Interviewer: The target is a glyoxalase-like domain-containing protein: MHRSRVSTVLIDVPREQASRSAQFWAGALGVRADSPPGEPQYVTLHGALPGLVTAVQALEEGEARYHLDIETDDVDAEVERLVGLGAVEESSWQGCRTLRVPGGQLVCVIPLHSDPDEFAARATSWP

The starting binder is a nanobody, numbered sequentially: EVQLVESGGGVVQPGGSLRLSCVASRITNRLYFMAWYRQTPGNQRDWLATINRGDKKSYADSVKGRFTVSRDNAKNTVYLQMNSLRPEDTALYYCRDEIDDYWGQGTLVTVSS

The two are predicted to dock like this:
Amino acid sequence: MHRSRVSTVLIDVPREQASRSAQFWAGALGVRADSPPGEPQYVTLHGALPGLVTAVQALEEGEARYHLDIETDDVDAEVERLVGLGAVEESSWQGCRTLRVPGGQLVCVIPLHSDPDEFAARATSWP
Amino acid sequence: EVQLVESGGGVVQPGGSLRLSCVASRITNRLYFMAWYRQTPGNQRDWLATINRGDKKSYADSVKGRFTVSRDNAKNTVYLQMNSLRPEDTALYYCRDEIDDYWGQGTLVTVSS
């Protein structure tokens, strides 16, 4: 038994477009946008989606896309569950277990980072 | 009530070590991006170190090789291990949640003979 939830929405864009894209989304969503220090490739869109981390992420390669992070109290169990549903694990990216799901989208499985009560209120339990 | 609480500050001699702790409570995304800063009187807060949810760590040049940031998710805590302390490291040290914009109250570190 373990639990998981969608915790993060990433707006992935080619590096050369990241600044313009971050400005667009900050304006479009009416939120402040800035990078955590030491993480210039990552622009947080503060409070854009309640209960979720939302950010623009500069890609070194690849086309513009969106991906989701799934937060879990057992990364190995959650990866196994998603593979059982048809996902294929790919190379790790920035320390995250990355899966390609049916349909071709990416999902990153990450360890807990949320307040325990907030996680418990929003997570789904799996056998 | 949302809180970040720093602890572990104190008085040490030059060359000494301290470990600071930052415990987060009731902050939705508290361990996603956490950072340490310090402030001396009359100056802005200076960034020192950041740790992300995947344990990637970044440091300011002034502390690289002497300070190490880490975390313990089970204890909802971020640490700053400070080694080879110098008098110029004397400051009020803060942790900050970079996602939800919370600051701790700070813990004082004094490095003096």

Designer: All structures and binding effects here are computed, and none has been tested experimentally.

Interviewer: What happens to binding with R to L at position 30 and S to T at position 58?

Designer: It's predicted to be roughly unchanged, so the starting design remains our template. L30 gives up a salt bridge to target D115, and T58 still touches target G38 but loses its hydrogen bond. Neither bond appears essential.

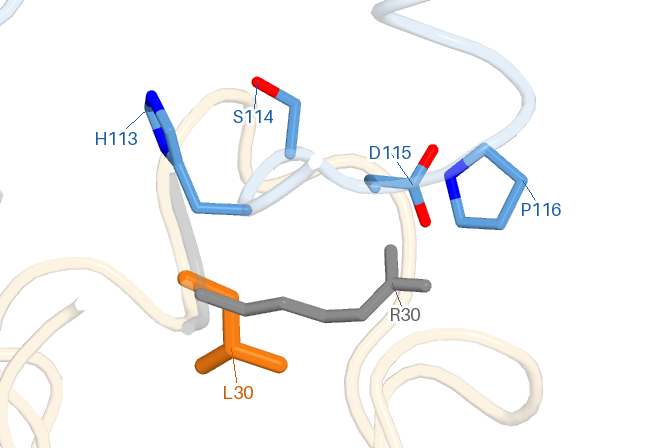
R to L at position 30 near target H113 and D115, with the old side chain gray, the new one orange and target residues blue. Throughout, dashed lines are the polar contacts of just the one model drawn; the text counts only contacts that most of the models share.

Interviewer: Do N to F at position 29 and G to L at position 54 hurt or help?

Designer: They help, by prediction, and this variant becomes the template. L54 reaches target C96 and I110, a hydrophobic patch glycine left uncovered. Position 29 trades contact with target V53 for a backbone hydrogen bond to D115. Covering that patch plausibly helps, though either mutation could be responsible.

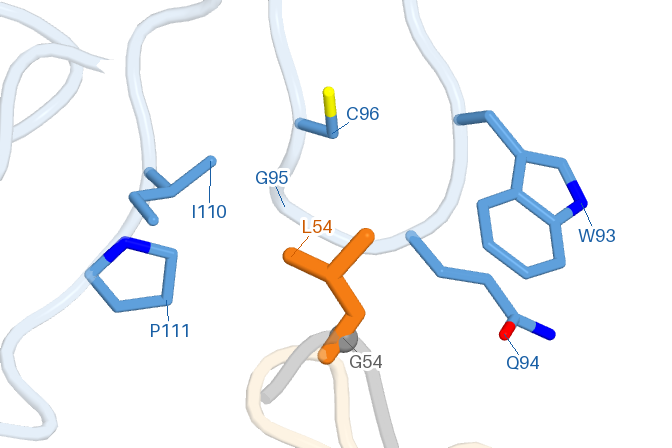
G to L at position 54, with target C96 and I110.

Interviewer: Are F to W at position 33 and S to R at position 58 tolerated?

Designer: No, predicted affinity falls sharply, and no reliable complex emerges. F33 sat against target P36, E39 and Y42, while S58 bonded to the target's G38 backbone. Larger side chains may crowd that loop.

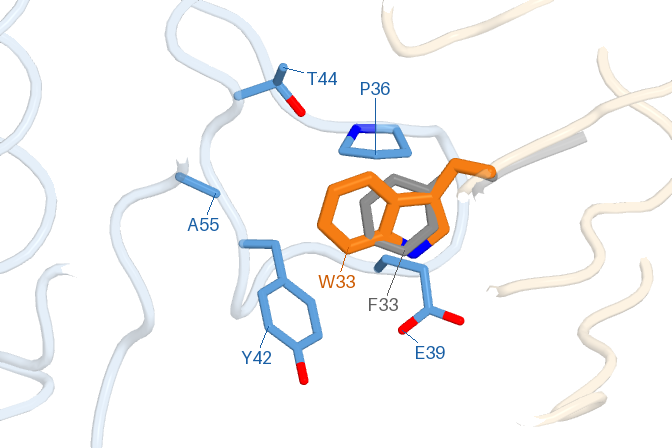
F to W at position 33, with target P36, E39 and Y42.

Interviewer: T to S at position 28 with R to G at position 30 would impair recognition. True?

Designer: Not true; modeled recognition improves, and both join the template. Position 28 stays peripheral. G30 sheds a salt bridge to target E118, but also a like-charge approach to target R5. Binder F29 now settles against target G51, L52 and V53, perhaps because glycine frees the CDR1 loop.

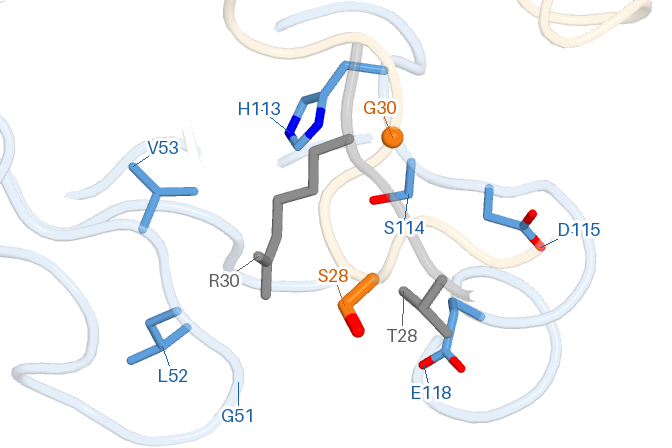
T to S at position 28 and R to G at position 30, with target V53, H113 and E118.

Interviewer: Would Y to T at position 32 with I to L at position 99 bind better or worse than the template?

Designer: Far worse, the prediction says, with no dependable placement. Y32 lay against target T8, V53 and H113, and I99 also touched that valine. Losing the aromatic ring is the more drastic change, but leucine's different branching could contribute.

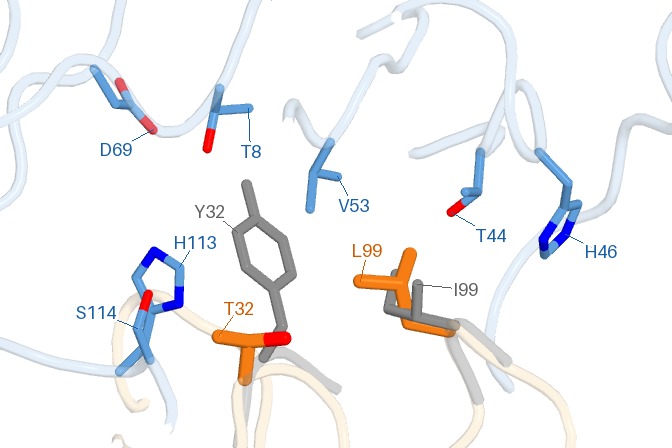
Y to T at position 32 and I to L at position 99, overlaid on the template's pose by target T8 and V53.

Interviewer: What happens with I to F at position 27 and L to F at position 54?

Designer: Predicted binding gets much weaker. Position 27 only grazes the target either way. F54 keeps target C96 and I110 and adds Q94, G95 and P111, so the contacts don't explain the loss.

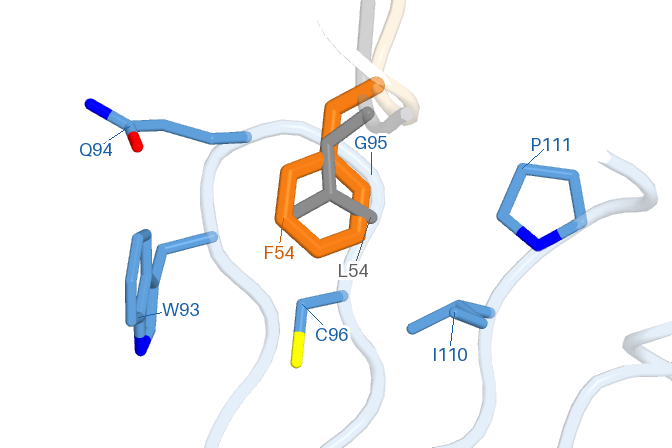
L to F at position 54, with target Q94, C96 and I110.

Interviewer: Do S to A at position 28 and F to S at position 33 help or hurt?

Designer: They hurt badly in the model, leaving the binding mode uncertain. S28 hardly touched the target, so the likelier cause is that serine cannot replace the F33 ring against target P36, E39 and Y42.

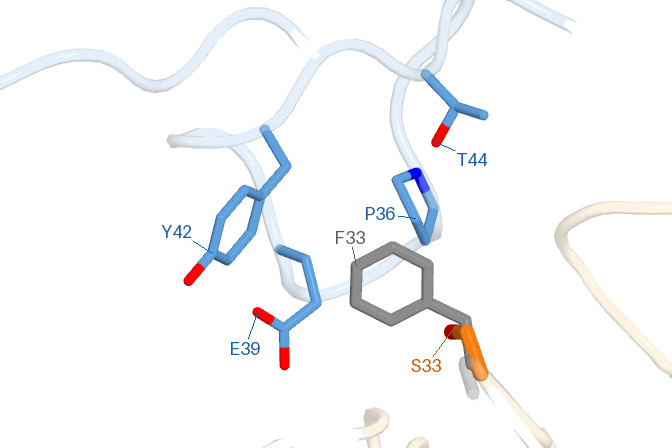
F to S at position 33, overlaid on the template's pose by target P36, E39 and Y42.

Interviewer: Can the binder take R to L at position 26 and Y to N at position 32 without losing affinity?

Designer: No, a large loss is predicted, without a trustworthy complex. R26 merely brushed target D115. Suspicion falls on position 32, where small, polar asparagine would cover little of target T8, V53 and H113.

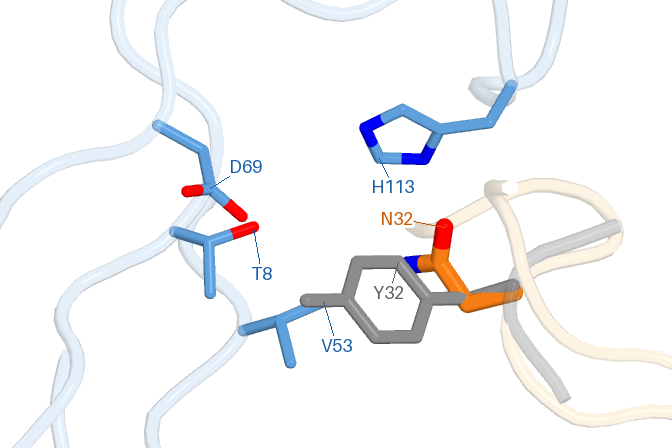
Y to N at position 32, with target T8, V53 and H113.

Interviewer: L to H at position 31 with Y to K at position 32 would impair recognition. True?

Designer: True, severely so in the prediction, and the binder sits differently. Position 31 leaves its backbone bond with target H113 for C96 and I110. K32 holds target H113 but loses T8 and V53, a surface probably ill suited to a flexible, charged chain.

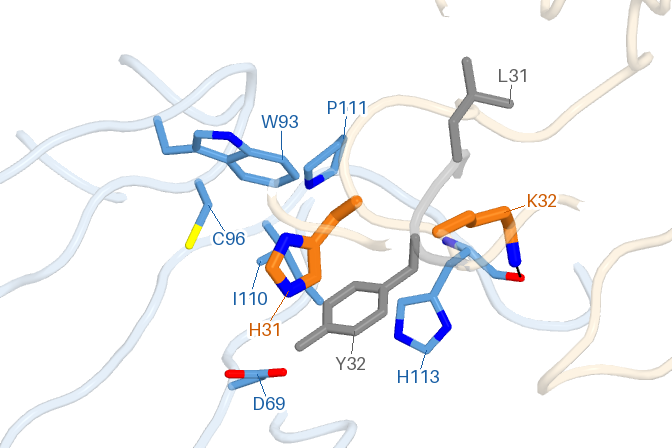
L to H at position 31 and Y to K at position 32, with the template overlaid on the new pose by target I110 and H113.

Interviewer: Is binding better or worse with F to Y at position 33 and E to G at position 98?

Designer: Much worse, as computed. Y33 loses contact with target Y42, as does the hydrogen bond from binder R53. G98 abandons target P36 and P37. Both mutations thin the packing around one loop, so either could be to blame.

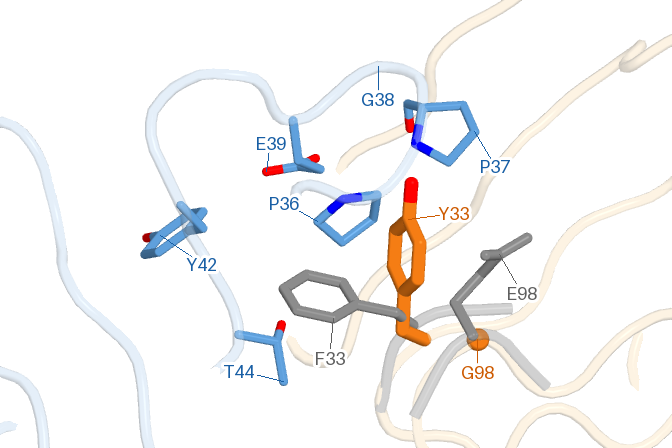
F to Y at position 33 and E to G at position 98, with target P36, P37 and Y42.

Interviewer: What if we go with F to G at position 29 and Y to N at position 32?

Designer: Binding is expected to weaken greatly. G29 keeps a backbone bond to target H113 but no longer covers G51, L52 and V53, and N32 only skims the target. Removing both rings probably strips away important hydrophobic contact.

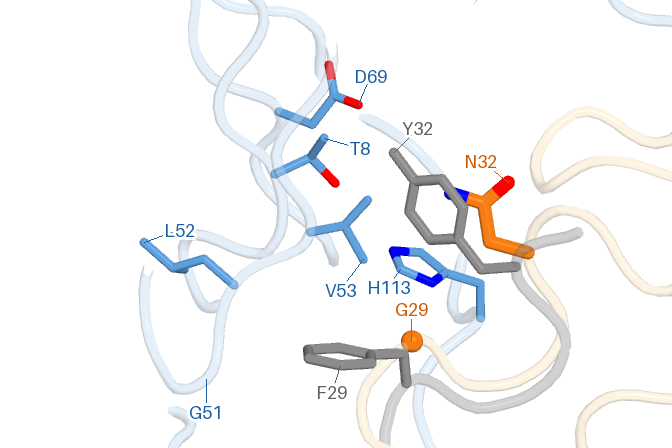
F to G at position 29 and Y to N at position 32, with target L52, V53 and H113.

Interviewer: Do S to T at position 28 and L to G at position 54 hurt or help?

Designer: They hurt predicted binding heavily, and the binder finds no convincing position. With S28 at the margin, uncovering target C96 and I110 seems the likelier cause. Yet the starting design had both T28 and G54, so context may matter.

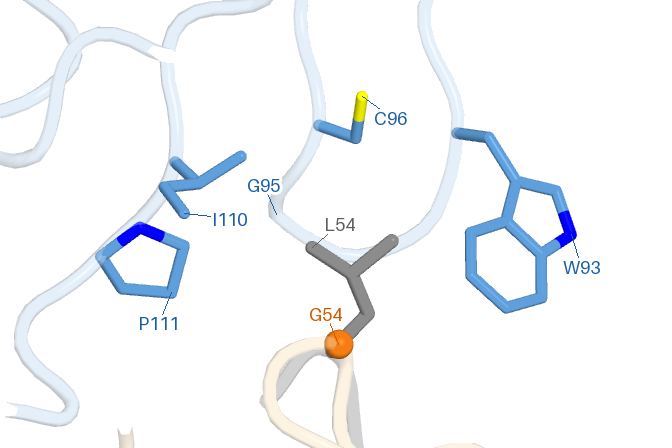
L to G at position 54, overlaid on the template's pose by target C96 and I110.

Interviewer: Are E to H at position 98 and D to E at position 101 tolerated?

Designer: Yes, predicted affinity even improves, so both CDR3 mutations enter the template. E98 touched target P36 and P37; H98 spreads over target D34, S35, P36, T44 and H46, hydrogen-bonding to T44. E101 keeps the salt bridge to target R32 and reaches H46, though it nears the negative D34. The broader fit may outweigh that repulsion.

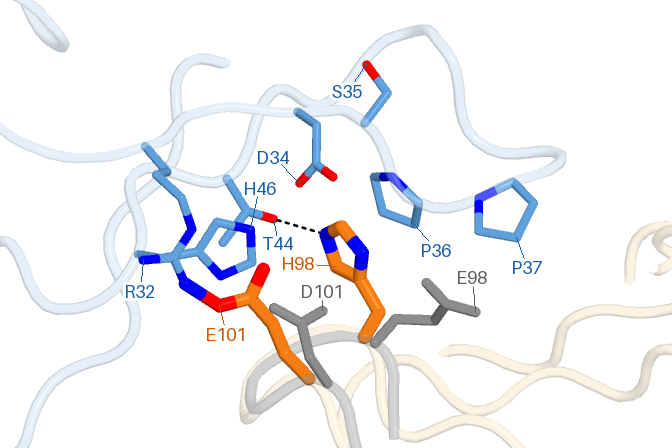
E to H at position 98 and D to E at position 101, with target R32, D34, T44 and H46.

Interviewer: Y to I at position 32 with H to D at position 98 would impair recognition. True?

Designer: True, by a wide predicted margin. I32 retains target V53 and H113 but loses T8. D98 forfeits the bond to target T44 and puts negative charge beside target D34. Both changes plausibly cost something.

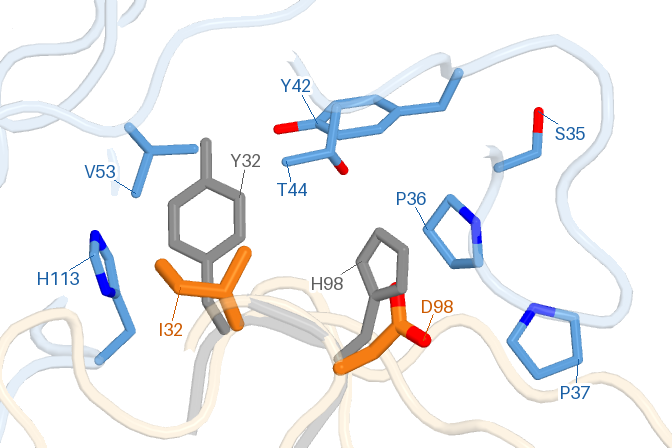
Y to I at position 32 and H to D at position 98, with target P36, T44 and V53.

Interviewer: Would Y to F at position 32 with I to V at position 99 bind better or worse?

Designer: About the same in the model, so the template stands. F32 loses the hydrogen bond to target T8 but preserves the packing, suggesting the ring matters more than the hydroxyl. V99, like isoleucine, touches target V53 and bonds to H46 through its backbone.

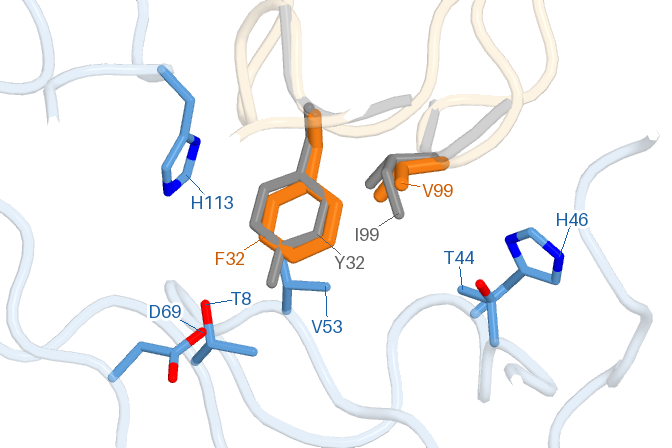
Y to F at position 32 and I to V at position 99, with target T8, H46 and V53.

Interviewer: What happens with G to N at position 30 and I to Y at position 99?

Designer: Predicted binding gets weaker. N30 hydrogen-bonds to target H113, and Y99 to the target backbone at L45, G47, L52 and T54. However, binder F29 lifts off target G51, L52 and V53. The new bonds may not repay that lost packing.

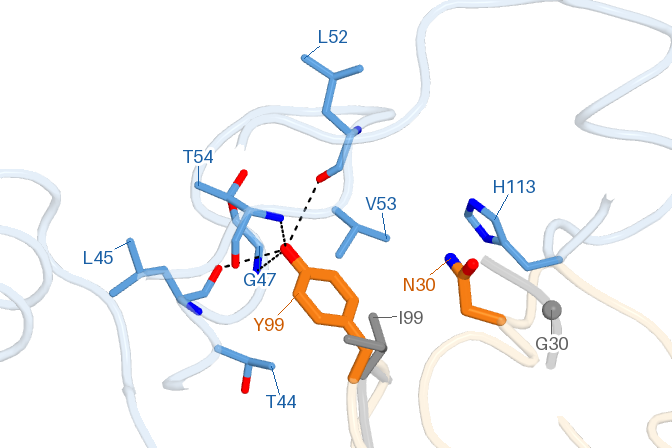
G to N at position 30 and I to Y at position 99, with target L52, V53 and H113.

Interviewer: Which design comes out best overall?

Designer: The one carrying S28, F29, G30, L54, H98 and E101, predicted to bind far better than the start: EVQLVESGGGVVQPGGSLRLSCVASRISFGLYFMAWYRQTPGNQRDWLATINRLDKKSYADSVKGRFTVSRDNAKNTVYLQMNSLRPEDTALYYCRDHIDEYWGQGTLVTVSS

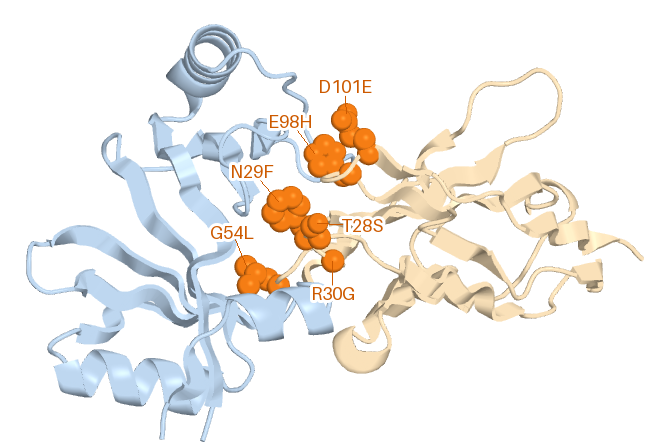
The final complex, with the target pale blue, the binder pale orange and side chains that differ from the start as orange spheres.

Interviewer: What does this target want from a binder?

Designer: The predictions favor aromatic packing from CDR1: F29 on target G51 to V53, Y32 or F32 against target T8, V53 and H113, and F33 against target P36 and Y42. Glycine at position 30 may help that loop settle. In CDR2 they favor leucine at 54 on target C96 and I110, beside the salt bridge from binder R53 to target D69. In CDR3 they favor histidine at 98 by target T44, isoleucine or valine at 99, and an acidic residue at 101 facing target R32.

They argue against removing the ring at binder position 32, replacing F33, using glycine or phenylalanine at 54, glycine or aspartate at 98, or tyrosine at 99. Because the mutations come in pairs, each single-position preference remains an inference.